An arginine on a loop of the target, a Knr4/Smi1-like domain-containing protein from Eubacteriales, faced an 83-residue minibinder across a site of mixed acidic and nonpolar character. All structures and effects described here came from computation, not experiment.

Target sequence: MDSVFDLLRKYEKKGDFAHSSVTQQMIKEAEERLGAKLTEAYKKFLLEFGFGGLDGIETLGIAKNGRMVVVDTTLELRTLGMPKNLIAIEDCDEWFYCIENESQRVVSWSIEDGNDYRESYSDFEAYLQDRANDAIDNL

Starting binder: DDDDDDDEELILLLEDIMYEKWRKSKKDFLQFMLNIRNARKNDSGSKESNSRRRRRRKVISERVRILKKARRAFFQLIVLLSQ

Predicted structure:
Amino acid sequence: MDSVFDLLRKYEKKGDFAHSSVTQQMIKEAEERLGAKLTEAYKKFLLEFGFGGLDGIETLGIAKNGRMVVVDTTLELRTLGMPKNLIAIEDCDEWFYCIENESQRVVSWSIEDGNDYRESYSDFEAYLQDRANDAIDNL
Amino acid sequence: DDDDDDDEELILLLEDIMYEKWRKSKKDFLQFMLNIRNARKNDSGSKESNSRRRRRRKVISERVRILKKARRAFFQLIVLLSQ
């Protein structure tokens, strides 16, 4: 995680990340609302960056005003059939990147997938590294 | 300079409006996709033509374009408020 975070800090432009001053208490509240524990890697992202990404990439999180966008999004998707073991971490319009709780991998899920979604990344660090590389390649 | 509190209150109200508009549009889109999936499952004995598949994808792509615009407007506002 440290090298990925160093990369994000190096290329960050004003407004890329919310820097929401997320606390452990906010994370505990998010876990209670989700009914699931968050992975350590994702919690570190929330604590340092809040939400956002380089060059318009929008990894969901907790906004500076305390709005838990990751929770709101995940709970809404569950009402529309998303498996409850997924936590949505990026809205890609036609699909979502999601953390799968048991495996900690990142998957691509859409309404068409139902329960037949596929792995996209082995973990959150790999996801974040690739999304950062995509943003940097388009600078 | 003391007018900053009034501006902040108006911006927070605008954020709530934009958030709710984006969420409603997103929910409508997701329900549309769910309806498409359910219709295709109920028609399991029929083969879909390539022409029908292309028309469906074109309709989906246009809805995605509109939805992407709404999403970007909301997140741009949220980022501004996080300044």
């Amino acid at each position: 995680m440290d090298s990925v975070f160093d990369l994000l800090r190096k290329y960050e432009k004003k407004g890329d990340f919310a820097h929401s001053s997320v606390t452990q208490q906010m994370i505990k509240e998010a876990e209670e609302r989700l009914g699931a524990k968050l992975t350590e890697a994702y919690k570190k992202f929330l604590l340092e960056f809040g939400f956002g990404g380089l060059d318009g990439i929008e990894t969901l999180g907790i906004a500076k005003n305390g709005r838990m966008v990751v929770v709101d999004t995940t709970l809404e998707l569950r009402t529309l059939g998303m498996p409850k073991n997924l936590i949505a971490i990026e809205d890609c319009d036609e699909w979502f990147y999601c953390i799968e709780n048991e495996s900690q991998r990142v998957v691509s899920w859409s309404i068409e997938d139902g329960n037949d979604y596929r792995e996209s990344y082995s973990d959150f660090e790999a996801y974040l590294q690739d999304r950062a590389n995509d943003a940097i390649d388009n600078l | 300079d003391d007018d900053d509190d009034d501006d902040e209150e108006l911006i927070l109200l605008l954020e709530d409006i934009m958030y709710e508009k984006w969420r409603k549009s997103k929910k409508d889109f997701l329900q549309f996709m769910l309806n498409i999936r359910n219709a295709r499952k109920n028609d399991s004995g029929s083969k879909e033509s390539n022409s029908r598949r292309r028309r469906r994808r074109k309709v989906i792509s246009e809805r995605v374009r509109i939805l992407k615009k709404a999403r970007r407007a909301f997140f741009q506002l949220i980022v501004l408020l996080s300044q």

That arginine, Arg67, met Asp16 and Tyr19 on the binder's first helix, which continued past the target's Asp91, Phe96 and Ile111. The second helix lay against the target's Asp93, Glu58 and Phe51. Each variant was compared with the parent sequence, meaning the best design up to that point.

Predicted binding strength for the E20D variant was level with the parent sequence, which was retained. Glu20, on the first helix, had no steady partner, whereas the shorter aspartate formed a salt bridge with target Arg67. However, the pose shifted and binder Tyr19 lost its hydrogen bond to target Asp72, perhaps offsetting the gain.

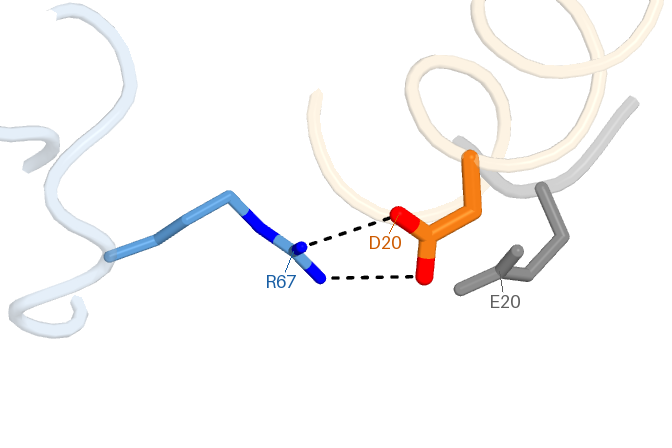
E20D beside target Arg67, with the old side chain gray, the new one orange and target residues blue. Here and below, any dashes link polar atoms that lie close in one sampled model; only those that persist from model to model count as bonds in the text.

The pair W22Y and L30M, both on the first helix, was modelled to bind about as strongly as the parent. Trp22 had only grazed target Asp91, to which the tyrosine made a hydrogen bond. Flexible Met30 kept the leucine's contacts with target Leu80 and Ile111 and also reached Leu77 and Phe96. Despite these additions, neither substitution was kept.

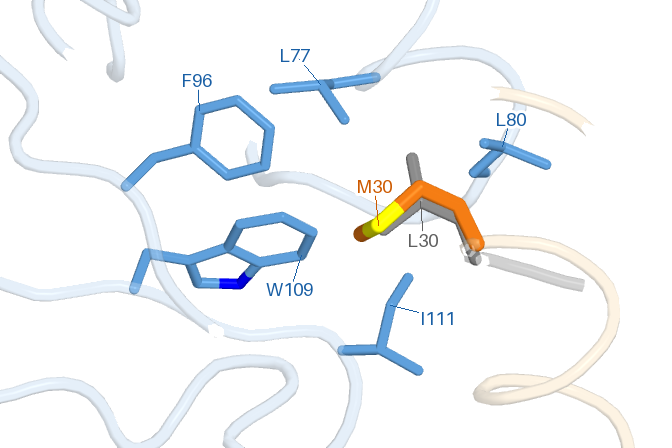
L30M among target Leu77, Leu80, Phe96, Trp109 and Ile111.

The model estimated that L30F diminished binding. Leucine had rested against target Leu80 and Ile111, but the phenylalanine variant could not be placed reliably. Since methionine had been accommodated, this nonpolar patch may accept a pliable chain more readily than a rigid ring.

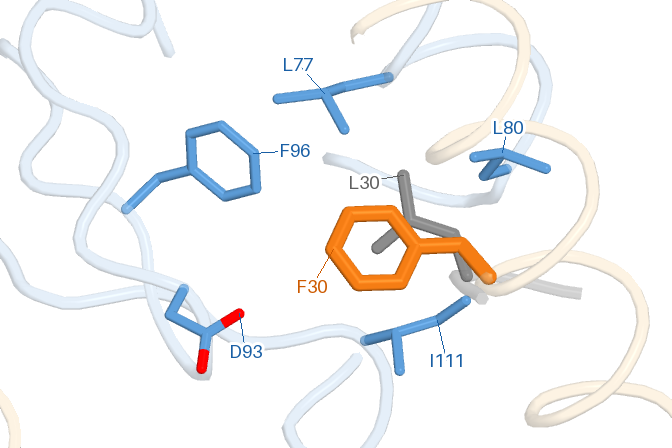
L30F with target Leu77, Leu80, Asp93, Phe96 and Ile111.

With K68Q and V79T applied to the second helix, predicted binding stayed flat. Lys68 had lain against target Asp93 and Val79 against target Gly15, and neither replacement held a steady contact. The original contacts apparently contributed little, and the parent stood.

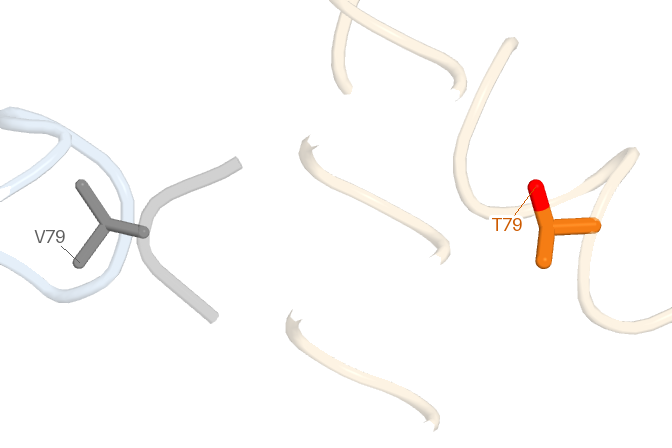
V79T, with the old binder laid onto the new pose and no target residue near enough to draw.

K68S gave a far stronger predicted binder and became the parent sequence. The serine scarcely reached target Asp93, where the lysine had rested, while binder Val79 gained contact with target Ala18. A small side chain may have let the helix settle better, which the longer glutamine would not have allowed, but the contacts alone did not explain so large a gain.

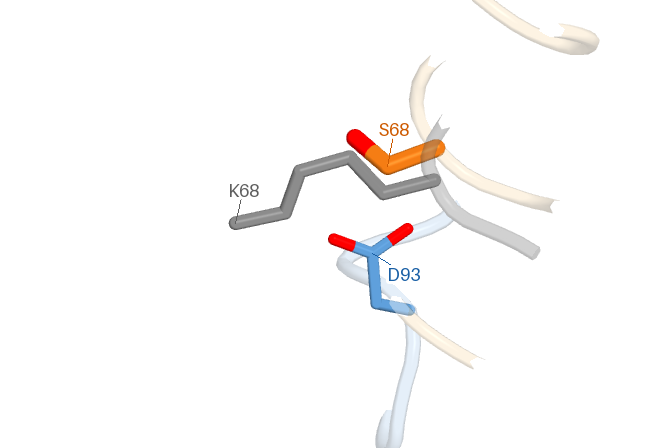
K68S beside target Asp93.

Computed binding for the variant with V64T and F75L was lower than for the parent. On the second helix, Val64 had leaned on target Asp93 and Glu94, whereas threonine only brushed residues 91 to 93. Phe75 had covered target Phe51, Glu58, Leu60 and Val69, but leucine found no lasting partner, and the pose moved. Losing the ring was a plausible cause, though the substitutions were not separated.

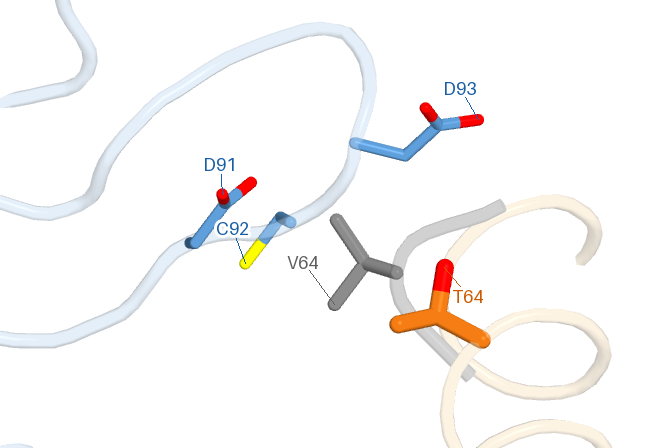
V64T near target Asp91, Cys92 and Asp93, with the old binder laid onto the new pose.

D16N was predicted to bind more strongly than the parent and was carried forward. On the first helix, a salt bridge to target Arg67 became a neutral hydrogen bond, while binder Glu15 gained contact with that arginine and binder Arg23 with target Thr73. Removing a charge beside Glu15 may have let the neighbors arrange themselves better around the arginine.

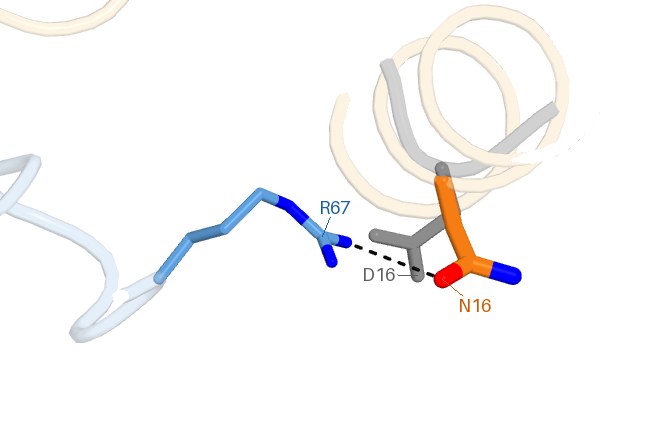
D16N beside target Arg67.

By the model's estimate, R37K left binding essentially unchanged, and it was set aside. Both side chains reached from the first helix to hydrogen-bond with the backbone of target Ile111 and lie against Ile111 and Glu112. Either long, basic donor seemed adequate.

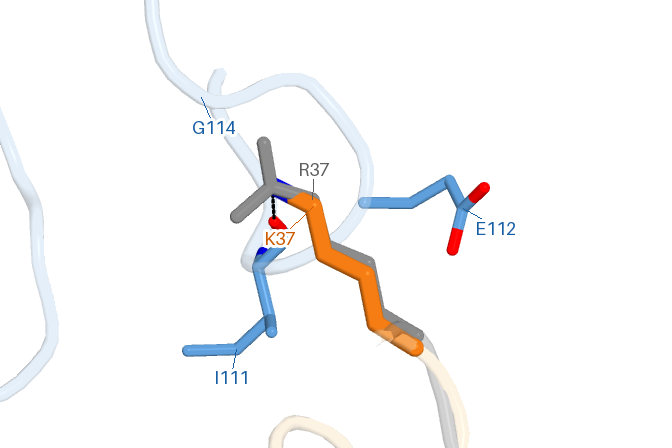
R37K with target Ile111, Glu112 and Gly114.

When F75R and S82P were applied, predicted binding fell sharply. Arginine gave up the ring's contacts with target Phe51, Glu58 and Leu60 for a hydrogen bond to the backbone of target Gly15. Proline, which tends to disrupt helices, lost the serine's contact with target Ala18. The pose shifted, separating binder Glu15 from target Arg67 and bringing the like-charged binder Arg23 close to it. Either substitution could have contributed.

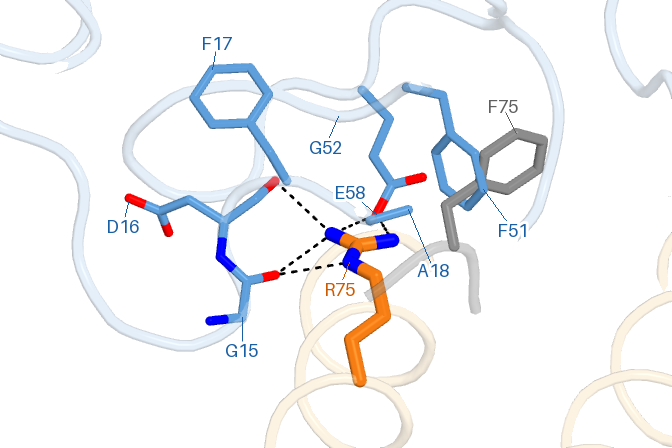
F75R near target Gly15, Phe51 and Glu58, with the old binder laid onto the new pose.

R37K together with I78A made a stronger predicted binder, and both entered the parent sequence. Lys37 again reproduced the arginine's contacts. On the second helix, Ile78 had touched target Phe51 and Ala63, while alanine touched only Phe51. Because R37K alone had been neutral, I78A was the likelier source of the gain, possibly through reduced crowding or alanine's preference for helices.

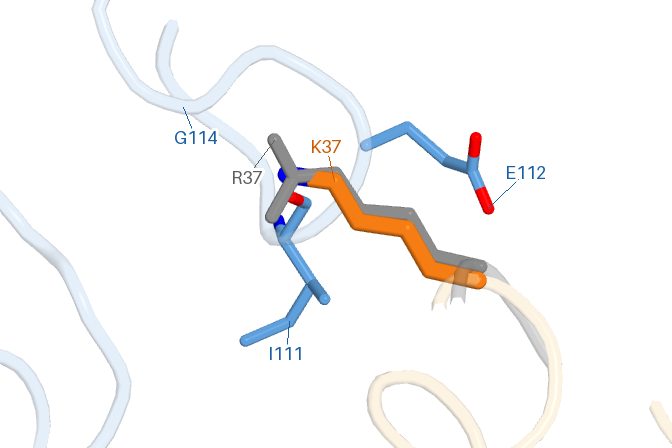
R37K with target Ile111, Glu112 and Gly114.

Predicted binding strength for Y19H was far lower than for the parent. From the first helix, the tyrosine had spanned target Arg67, Val69 and Asp72, hydrogen-bonding to the aspartate. Histidine touched and hydrogen-bonded to Arg67 alone, and binder Arg23 lost its packing against target Thr73. The smaller ring was probably too short to bridge this surface.

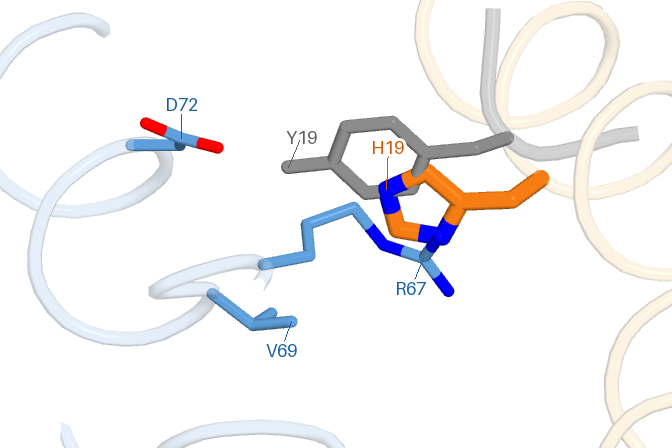
Y19H with target Arg67, Val69 and Asp72.

The L34Q variant was computed to bind about as well as the parent and was not adopted. Glutamine lay against target Ile111 as leucine had, although binder Lys27 lost touch with target Glu76. This first-helix position apparently did not require a strictly nonpolar side chain.

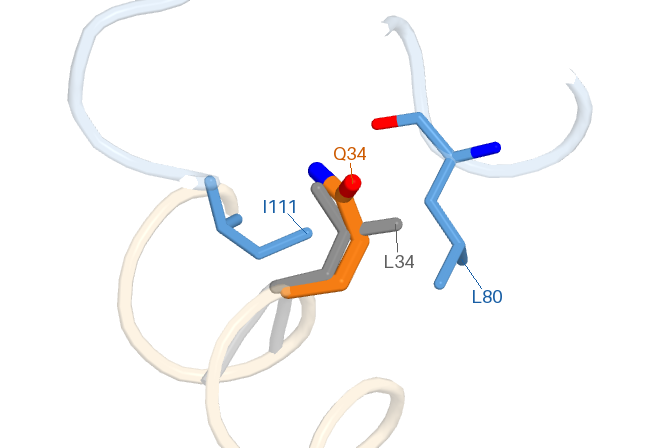
L34Q near target Leu80 and Ile111.

The model estimated that F75R on its own greatly diminished binding. Arginine formed a salt bridge with target Glu58 and a hydrogen bond to the backbone of target Gly15, but abandoned target Phe51 and Leu60. The pose shifted, and binder Tyr19 lost its bond to target Asp72. Polar bonds seemed a poor exchange for aromatic packing, and proline was not needed for a large loss.

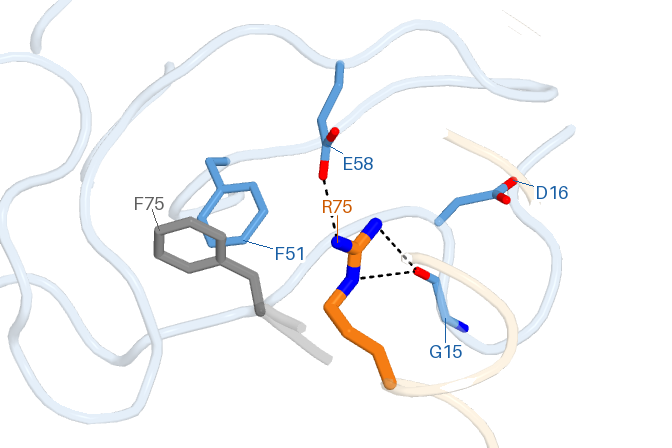
F75R near target Gly15, Asp16, Phe51 and Glu58, with the old binder laid onto the new pose.

With F75K and Q83N, predicted binding dropped steeply. Lysine hydrogen-bonded to the target backbone at Asp16, Gly53, Asp55 and Ile57, yet left target Phe51 and Leu60. At the binder's C-terminus, the shorter asparagine lost the bond from Gln83 to the backbone of target Phe17. The result resembled that for arginine at 75, although Q83N may have shared the cost.

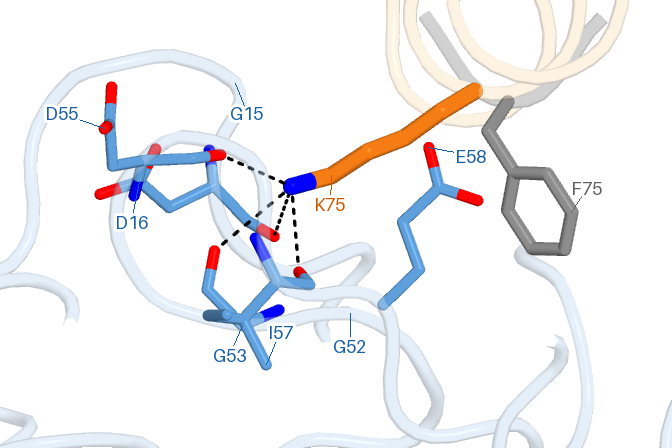
F75K among target Gly15, Asp16, Gly52, Gly53, Asp55, Ile57 and Glu58.

F75K combined with L77Y yielded a far weaker predicted binder. Lysine retained only the ring's contact with target Glu58, and the first helix lost the links from Glu15 to target Arg67 and from Tyr19 to target Asp72. Neither leucine nor tyrosine at binder position 77 steadily touched the target, so suspicion again fell on the missing phenylalanine.

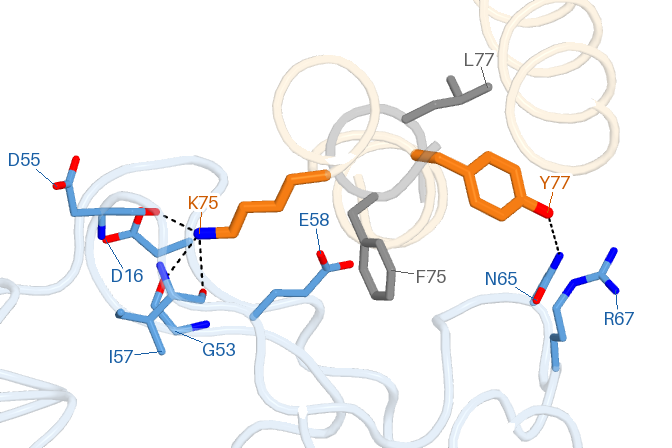
F75K and L77Y, with target Asp16, Gly53, Asp55, Ile57, Glu58, Asn65 and Arg67.

Modelled binding for the variant with K26I and K37Y was far below that of the parent. Lys26, on the first helix, had formed a salt bridge with target Asp91, bonded to the backbone of target Asp93 and lain against target Phe96. Lys37 had bonded to the backbone of target Ile111. No reliable pose emerged, so the new contacts were unknown. Isoleucine cannot make the polar bonds of Lys26, but the loss could not be assigned to either substitution.

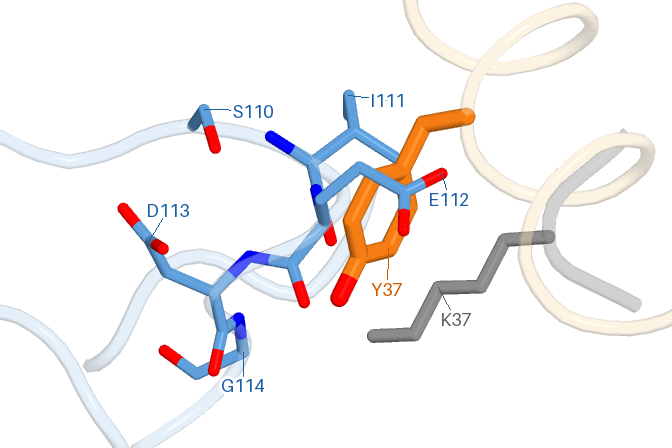
K37Y near target Ser110 to Gly114, with the variant laid onto the earlier design's pose.

The best design overall carried D16N, R37K, K68S and I78A. It had a confidently modelled interface and was predicted to bind far better than the starting binder.

Final binder: DDDDDDDEELILLLENIMYEKWRKSKKDFLQFMLNIKNARKNDSGSKESNSRRRRRRKVISERVRILSKARRAFFQLAVLLSQ

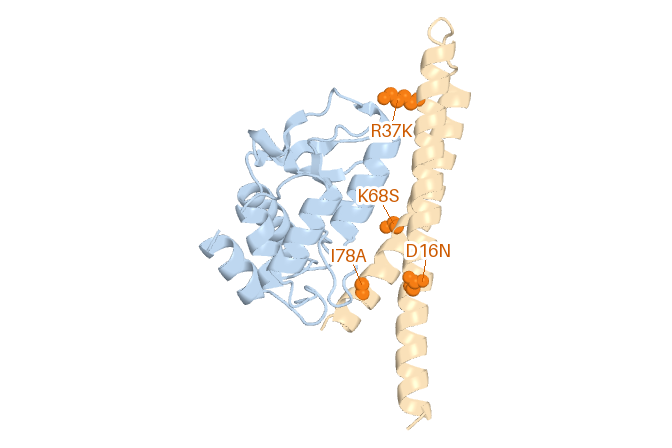
The final complex, with the target pale blue, the binder pale orange and side chains that differ from the start as orange spheres.

For this target, the predictions favored an aromatic residue on each binder helix: Tyr19 reaching across target Arg67, Val69 and Asp72, and Phe75 covering target Phe51, Glu58 and Leu60. They preferred neutral asparagine to aspartate at binder position 16, facing target Arg67, with small side chains at 68 and probably 78. Leucine or methionine suited position 30, against the nonpolar patch around target Leu80 and Ile111. Lysine or arginine served at 37, and Lys26 appeared worth keeping opposite target Asp91, though it was never changed alone. The substitutions to avoid were histidine at 19, phenylalanine at 30 and, most consistently, replacement of Phe75, even by a basic residue that made new polar bonds.